The binder, a nanobody, covers a patch of the methyltransferase FkbM domain-containing protein from Stappiaceae where the end of a helix meets neighbouring strands and loops.

Target sequence: MTTTEIYSTYPQETLTDLRETLAGQLEHVFGPVRGSLRHELWVVEKALGMHGAYFSNSGQDKFLNDAVLKNREGGIFLELGGYDGITGSNTLFFEKELGWTGLLIEPVPSNYAQAASVRRCACLNAAVGAPVPVADFLEIRSGYTQSGGLIDSIAPDLLDRIRLHPEHDERIARIPVRSIRDILEDMGIDRIDYLSLDVEGGEMAVLREFPFETVPVDTWSIENISDSPEIPSFMAGKGYEVIEFIGIDEIYRAT

Starting nanobody: QVQLQESGGGLVQAGGSLRLSCAASEHISGAKAVGWFRQAPGKEREFVAAIFLKLEVPYYADSVKGRFTISRDNAKRTQYLQMSSLKPEDTAVYYCAAAERMGGFLRPGGYVYWGQGTQVTVSS

Here is the predicted structure of the unmutated complex.
């Protein structure tokens, strides 16, 4: 039973009290703890019937709209690791409600097909990272189905835990890895209002390929599941600062 | 000067199919995508579909998704719009066009080269 399912059974007064407690705690925390509290607060607030227009897992889309983008219409997004195009999407709100367009990239063919069937934006079936003609890609067909990715990018102890799921079923696909630099050039993308980066441990490989000098990005959501100092250090060197922690994501804005 | 030429329009009954073609007179240096727009009498030109040339990524307007398919024959430098399950509301002049970047490709202003148009008429 997920945390969302558990909270849906709570009396509304209990959820209201929990919401106030979590909001108070939030003022005193930073980093992954803050991200976890923001996620829990988001789930409690959704159980209270709030945030119905938003699709993200932890409130990334609402935060960015409220704090940074301010109902900007017609922007350009890039969603790397788009899954089915709906579930936990950091960009669907902007597409649906604010007329944004963009590109969604998903390496798993069945997820890509679902995303392409429901999204208005362009969708690409590809793996992104340091470009090679072929790499081993973990497709998880049952179990932790959202945790697949380039095998060399998954931490070994995380891979062991993924494989211990009682219903785990996997396929190793051999697929090309494309540079995000080449994809952006080929599609004529020369600016991005919001970039959501979630490639299950391959984030630094994507960031090293990204054309920062020629494609300005207003804001990023970057998954940092391991709490690596490398990502914020790299982004600081590119002129970006962390402005929030939401779930397992770090939110960056240009300085 | 680049010329885009549409063909394949005509009259068809509702529920029927048509295939439109668009050929470029020469290679369009800098083109990233080709697309289709349509214009019904008294209405604004509206986006129908596009395909990004190198990656062959298709994009569709909501009104045609699932019924229309855009494709590309790289050897012939020709794009196709396969239209199925046609409705009277699909009646329009269809234009092909080419764009040099993603920004604005849902709007006519994002396209640099245009064809002359081909009429599609769907009878009830």
């Amino acid at each position: 039973m997920t945390t969302t399912e558990i909270y849906s059974t709570y009396p509304q007064e209990t959820l209201t009290d929990l919401r106030e407690t979590l909001a108070g705690q939030l003022e005193h925390v930073f980093g992954p703890v803050r991200g976890s509290l923001r996620h829990e607060l988001w789930v409690v607030e959704k159980a209270l019937g709030m945030h119905g227009a938003y699709f993200s897992n932890s409130g990334q889309d609402k935060f960015l709209n409220d704090a940074v983008l301010k109902n900007r219409e017609g922007g350009i997004f890039l969603e790397l690791g788009g899954y089915d195009g709906i579930t936990g999407s950091n960009t669907l709100f902007f597409e649906k409600e604010l007329g944004w367009t963009g590109l969604l990239i998903e390496p798993v063919p069945s997820n890509y097909a679902q995303a392409a069937s429901v999204r208005r934006c362009a969708c690409l079936n590809a793996a992104v990272g340091a470009p090679v003609p072929v790499a081993d890609f973990l497709e998880i067909r049952s179990g932790y189905t959202q945790s697949g990715g380039l095998i060399d990018s998954i931490a070994p102890d995380l891979l062991d835990r993924i494989r211990l799921h009682p219903e785990h079923d996997e396929r190793i696909a051999r697929i090309p890895v494309r540079s995000i630099r080449d994809i952006l050039e080929d599609m004529g993308i020369d600016r991005i209002d919001y970039l959501s980066l979630d490639v299950e441990g391959g984030e630094m490989a994507v960031l090293r390929e990204f054309p920062f000098e020629t494609v300005p990005v207003d804001t990023w959501s970057i998954e940092n599941i391991s709490d690596s100092p490398e990502i914020p250090s790299f982004m600081a060197g590119k002129g970006y600062e962390v402005i929030e922690f939401i779930g397992i994501d770090e939110i960056y804005r240009a300085t | 000067q680049v010329q885009l030429q549409e063909s394949g329009g005509g009259l068809v009954q509702a529920g029927g199919s048509l295939r439109l073609s668009c050929a470029a007179s020469e290679h369009i240096s800098g083109a990233k995508a080709v697309g289709w727009f349509r214009q019904a009498p008294g209405k604004e030109r509206e986006f129908v579909a596009a395909i990004f040339l190198k990656l062959e990524v298709p994009y569709y307007a909501d009104s045609v998704k699932g019924r229309f398919t855009i494709s590309r024959d790289n050897a012939k430098r020709t794009q196709y719009l396969q239209m199925s399950s046609l409705k009277p509301e699909d009646t329009a002049v269809y234009y092909c066009a080419a764009a040099e970047r993603m920004g604005g490709f849902l709007r006519p202003g994002g396209y640099v080269y245009w064809g002359q148009g081909t009429q599609v008429t769907v009878s009830s």

Initially, the binder's CDR2 loop lies across target Ala122, Leu124 and Met187, CDR1 reaches target Glu185, and CDR3 meets target Thr101, Gly188 and Ile189. Numbering is sequential along each chain, with no antibody scheme applied. All structures and binding effects here are computed rather than measured. Each variant is built on the best design so far, called the reference.

With Val57 to Pro, Pro58 to Thr and Phe105 to Leu introduced, predicted affinity rises. Binder Val57 touches only target Ala122, whereas proline also reaches Leu124 and Met187. The other new residues make little contact. Binder Lys32 gains a salt bridge to target Glu185, and binder Tyr59 trades a hydrogen bond for contact with target Thr101. Broader nonpolar packing may help, though no substitution is isolated. All three carry forward.

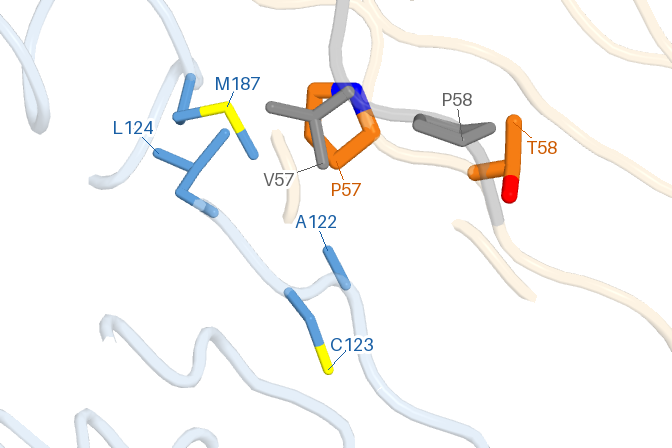
Val57 to Pro and Pro58 to Thr, with old side chains gray, new ones orange, and target Ala122, Cys123, Leu124 and Met187 blue. Throughout, dashed lines are the polar contacts of just the one model drawn; the text follows the consensus of the predictions, so the two can differ.

The binder is altered by Phe52 to Met and Tyr59 to Asp, and its modelled grip loosens greatly. The original rings rest against target Met187 and the Arg120 to Ala122 stretch, respectively. The variant cannot be placed reliably, perhaps because too much aromatic surface is gone.

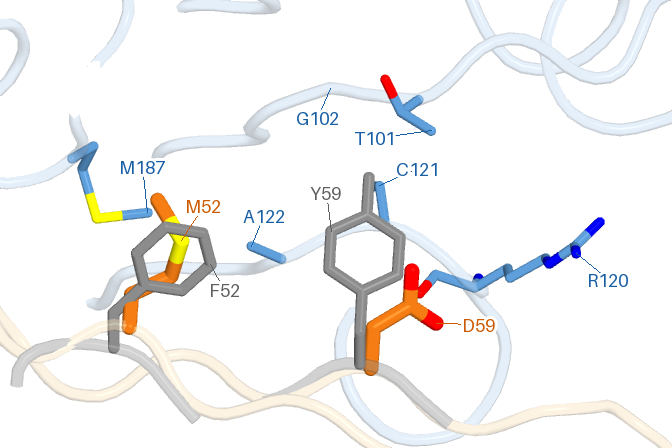
Phe52 to Met and Tyr59 to Asp, overlaid on the earlier pose near target Met187 and Arg120.

For the variant with Gly103 to Pro and Leu106 to Ile, we'd expect much weaker binding than the reference's. Proline makes fuller contact with target Ile76, and isoleucine still meets target Thr101, so the contacts don't explain the loss. Both new residues restrict the backbone, which might distort CDR3.

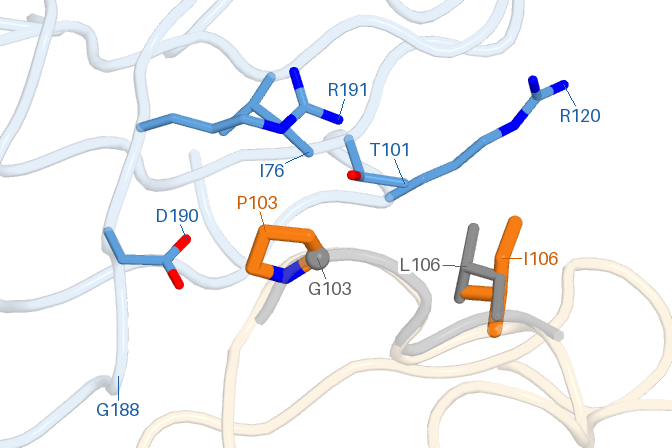
Gly103 to Pro and Leu106 to Ile beside target Ile76 and Thr101.

With Glu56 to Gly and Gly103 to Arg in place, the binder is predicted to outperform the reference. Position 56 has no lasting contact either way. Where binder Gly103 only grazes target Ile76, arginine forms a salt bridge with target Asp190, and binder Met102 now meets that isoleucine. The pairing of opposite charges is a plausible contributor, and both substitutions are kept.

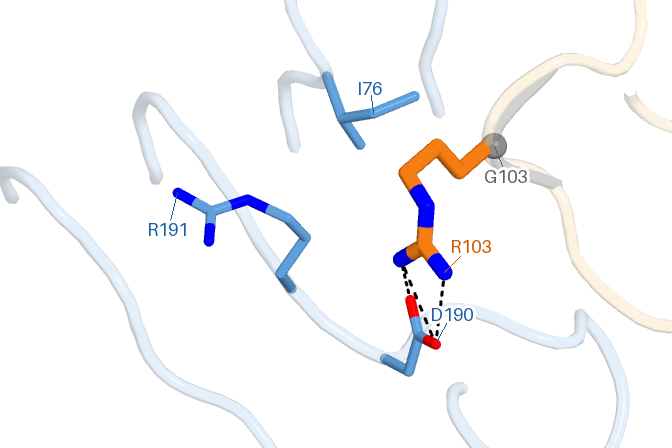
Gly103 to Arg with target Ile76, Asp190 and Arg191.

Leu53 to Ile and Arg101 to Gly render the binder stickier toward the target in the model. Position 53 still has no stable partner. Binder Arg101 gives up its own salt bridge to target Asp190, and glycine merely brushes target Met187 and Gly188. Lost contact doesn't explain a gain, but two binder arginines may have been competing for one aspartate. This variant becomes the reference.

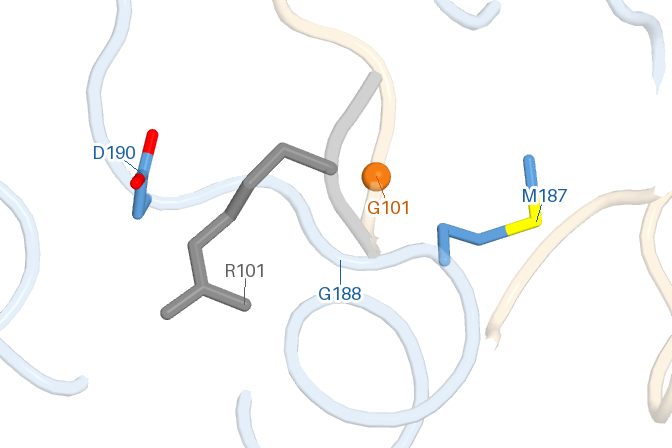
Arg101 to Gly near target Met187, Gly188 and Asp190.

The complex bearing Phe52 to Trp and Arg103 to Glu is predicted to be far looser than the reference complex, with no dependable binding arrangement. Glutamate would face target Asp190 with a like charge in place of a salt bridge, while tryptophan may be too bulky for phenylalanine's seat on target Met187.

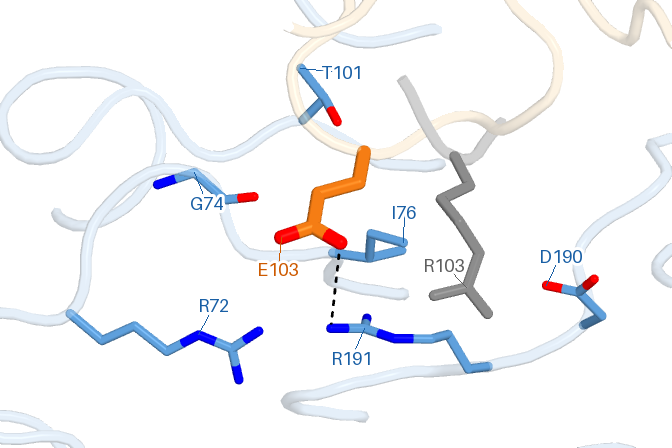
Arg103 to Glu with target Ile76, Asp190 and Arg191.

With Tyr59 to Phe and Gly101 to Asp introduced, computed affinity falls sharply. Without its hydroxyl, binder residue 59 loses a hydrogen bond to the backbone of target Gly102, and both it and binder Leu106 leave target Thr101. The new aspartate touches target Gly188, where nearby acidic side chains may repel it. Either substitution could be responsible.

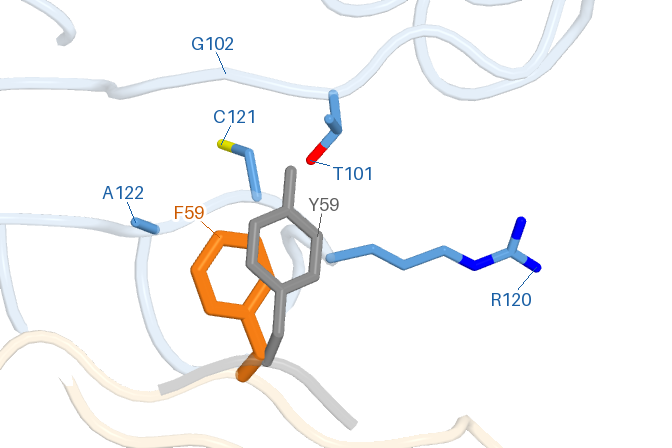
Tyr59 to Phe among target Thr101, Gly102, Arg120, Cys121 and Ala122.

The binder is altered by Pro57 to Val and Gly101 to Arg, restoring two starting residues, and its predicted grip loosens. Arginine regains target Asp190, but valine lacks proline's contact with target Cys123. Binder Leu55 also loses target Leu124, and binder Tyr59 loses target Thr101 and Arg120. The salt bridge apparently cannot offset the thinner CDR2 packing.

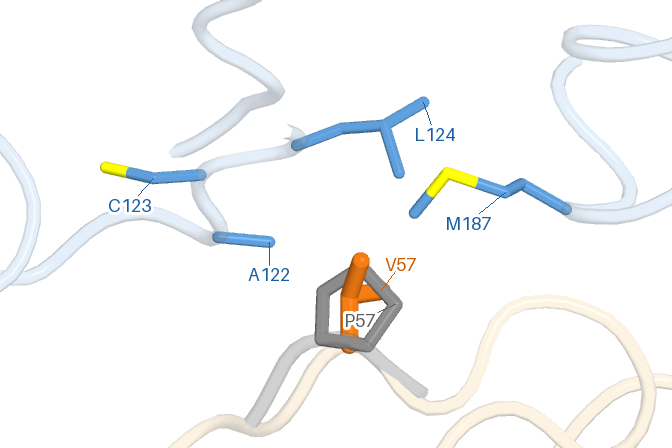
Pro57 to Val against target Ala122, Cys123, Leu124 and Met187.

For the variant with Pro57 to Leu and Tyr59 to Leu, we'd expect binding on par with the reference's. Binder Leu57 keeps proline's partners, while Leu59 retains only target Cys121 and Ala122. Binder Leu55 loses some packing, and binder Lys65 gains a hydrogen bond to the backbone of target Ala116. Nonpolar replacements seem tolerable here, but the reference stays.

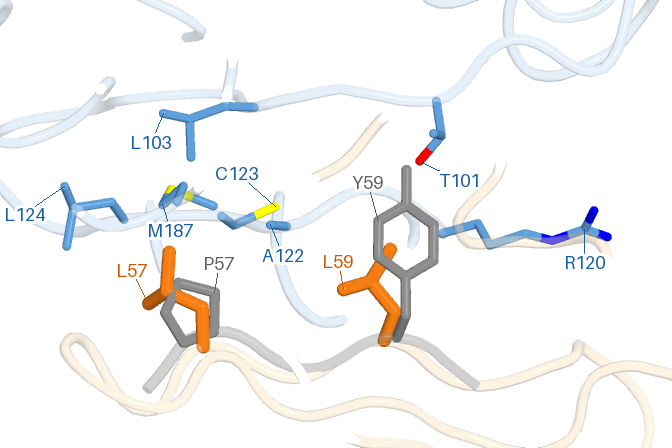
Pro57 to Leu and Tyr59 to Leu near target Ala122, Leu124 and Met187.

With Thr58 to Tyr and Gly101 to Asp in place, the binder is predicted to fall far short of the reference. Both original residues only skim the target, and the variant's placement is too uncertain to read contacts from. Added bulk at 58, or negative charge near target Asp190, could be to blame.

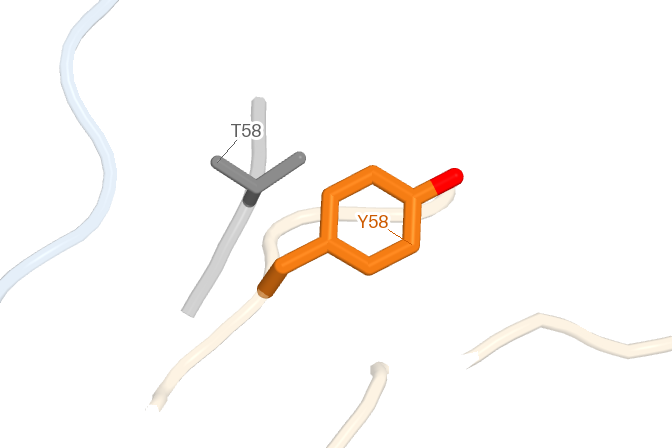
Thr58 to Tyr, with no target residue close enough to draw.

Lys54 to Asn and Gly101 to Ser leave the modelled binder much less sticky. Asparagine hydrogen-bonds to target Asp186 but, being neutral, cannot reproduce lysine's salt bridge. Serine lies against target Gly188, which glycine hardly reaches. The cost may come from the missing charge, reduced loop freedom, or both.

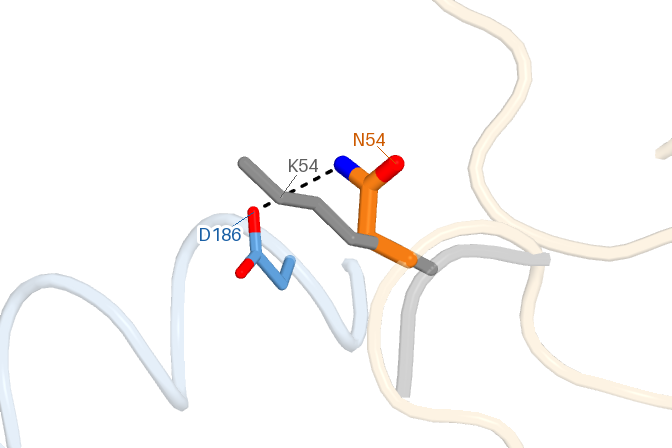
Lys54 to Asn beside target Asp186.

The complex bearing Tyr59 to Arg, Gly101 to Ala and Leu106 to Asn is expected to be far looser, and no trustworthy pose emerges. In the reference, binder Tyr59 and Leu106 both lean on target Thr101. Strongly polar replacements may undo that packing, while alanine's share is unknown.

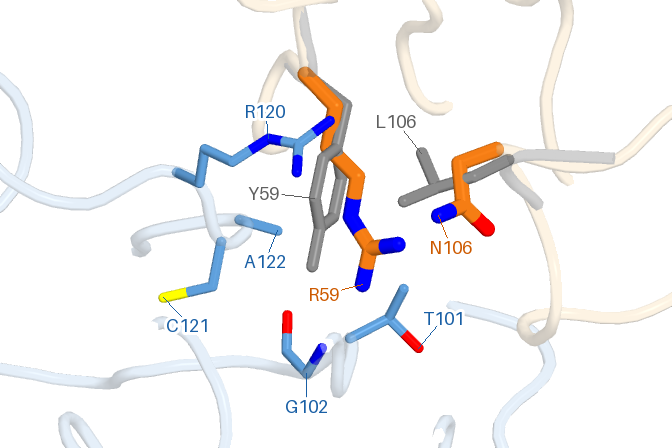
Tyr59 to Arg and Leu106 to Asn, overlaid on the earlier pose near target Thr101 and Arg120.

With Thr58 to Trp and Tyr59 to Leu introduced, predicted affinity holds about steady. Unlike threonine, tryptophan reaches target Ala116, whose backbone also accepts a hydrogen bond from binder Lys65. Leucine keeps target Cys121 and Ala122 but loses Thr101, Gly102 and Arg120. Gains and losses may cancel, and the reference is unchanged.

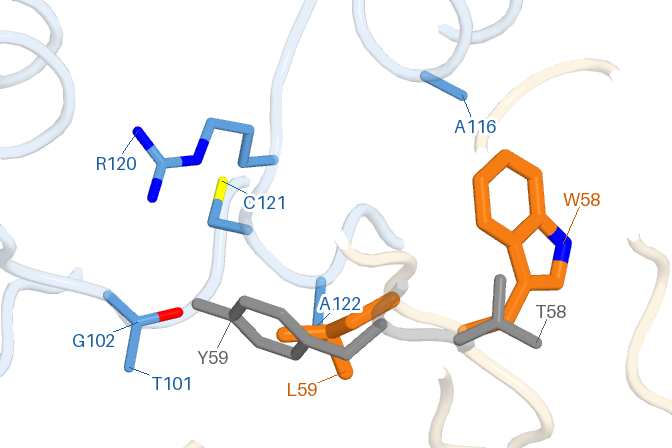
Thr58 to Trp and Tyr59 to Leu with target Ala116, Cys121 and Ala122.

The binder is altered by Lys54 to Val and Arg103 to Ser, and its computed grip weakens greatly. Valine still touches target Asp186, and serine grazes target Ile76 and Arg191, but the salt bridges to Asp186 and Asp190 are gone. This suggests that charge pairing matters at one or both sites.

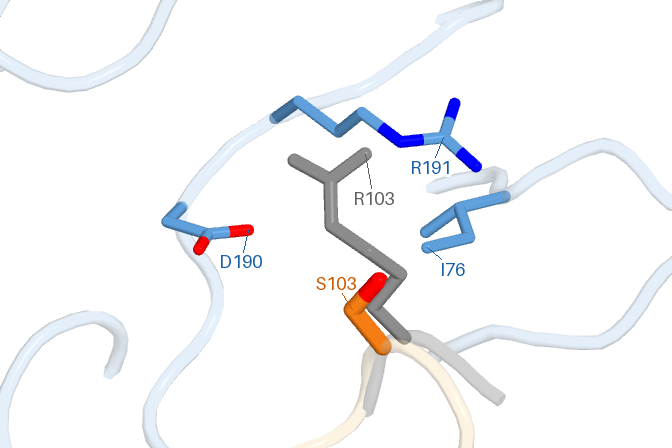
Arg103 to Ser near target Ile76, Asp190 and Arg191.

For the variant with Phe52 to Trp, Tyr59 to Asp and Arg103 to Gly, we'd expect far weaker binding. Its position on the target is unresolved. The substitutions probably disturb packing on target Met187 and around Cys121 while removing the partner of target Asp190.

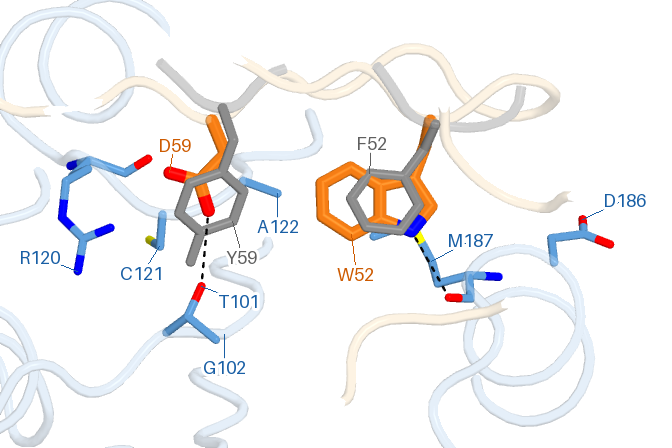
Phe52 to Trp and Tyr59 to Asp with target Met187, Arg120 and Cys121.

With Phe52 to Ile, Leu55 to Ser and Met102 to His in place, the binder is predicted to underperform the reference badly, and it finds no convincing fit. Binder Phe52 and Leu55 normally share target Met187, while binder Met102 lies against target Ile76 and Ile189. Smaller or more polar side chains probably cover these hydrophobic surfaces poorly.

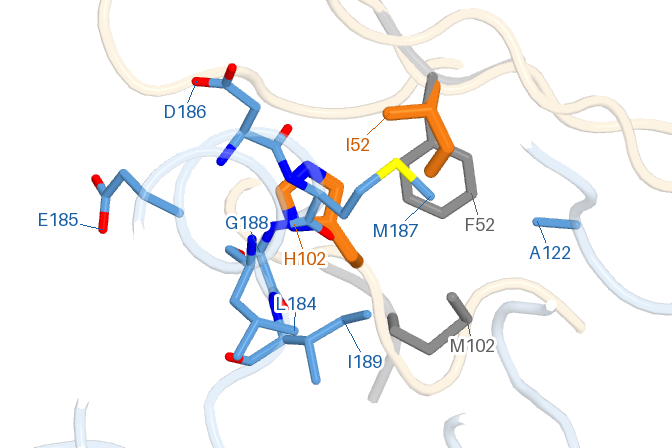
Phe52 to Ile and Met102 to His, overlaid on the earlier pose near target Met187, Gly188 and Ile189.

Lys54 to Tyr and Gly101 to Phe make the binder far less sticky in the prediction. The new contacts cannot be assigned with confidence. Tyrosine lacks the charge that pairs with target Asp186, and phenylalanine may crowd target Met187 and Gly188.

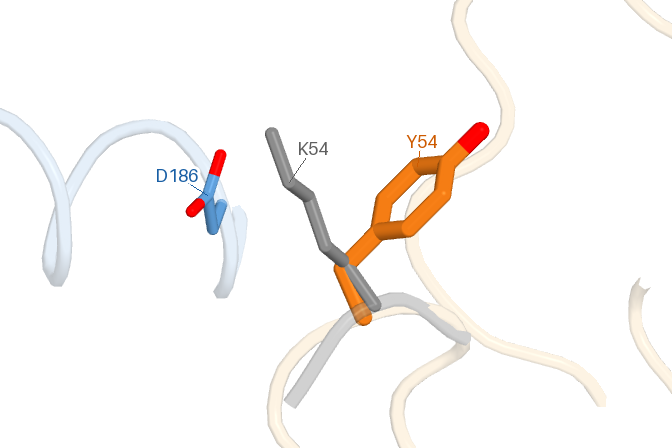
Lys54 to Tyr, overlaid on the earlier pose beside target Asp186.

The best design overall combines Leu53 to Ile, Glu56 to Gly, Val57 to Pro, Pro58 to Thr, Arg101 to Gly, Gly103 to Arg and Phe105 to Leu. It is predicted to bind far better than the start, with a confidently modelled interface.

Final sequence: QVQLQESGGGLVQAGGSLRLSCAASEHISGAKAVGWFRQAPGKEREFVAAIFIKLGPTYYADSVKGRFTISRDNAKRTQYLQMSSLKPEDTAVYYCAAAEGMRGLLRPGGYVYWGQGTQVTVSS

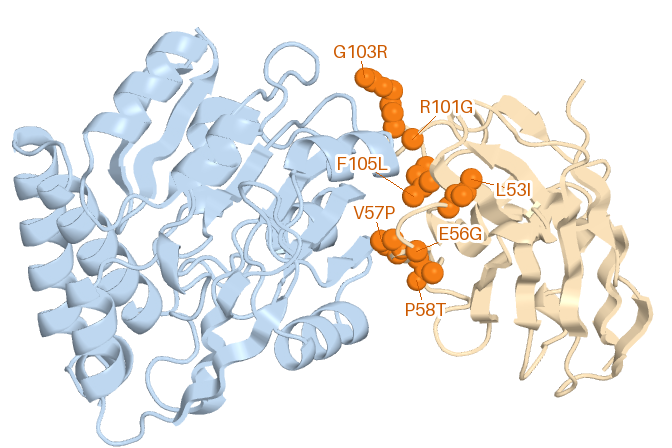
The whole final complex, with the target pale blue, the binder pale orange and side chains that differ from the start as orange spheres.

Against this target, the predictions favor a nonpolar centre flanked by complementary charges. Binder Phe52, Leu55 and Pro57 cover the surface around target Met187 and Leu124. Binder Tyr59 and Leu106 meet target Thr101, and binder Met102 packs against target Ile76 and Ile189 while pairing its backbone with target Gly188. Around them, positive binder Lys32, Lys54 and Arg103 pair with target Glu185, Asp186 and Asp190, and binder Asp62 pairs with target Arg120.

Because the substitutions come in groups, preferences at single positions remain inferences. Leucine at binder position 59 is tolerated alongside Leu57 or Trp58, whereas every variant that replaces binder Gly101 or Phe52 fares worse. The predictions favor keeping that glycine and phenylalanine, and avoiding charged residues at 59, polar replacements for the hydrophobic contacts, and loss of positive charge at 54 or 103.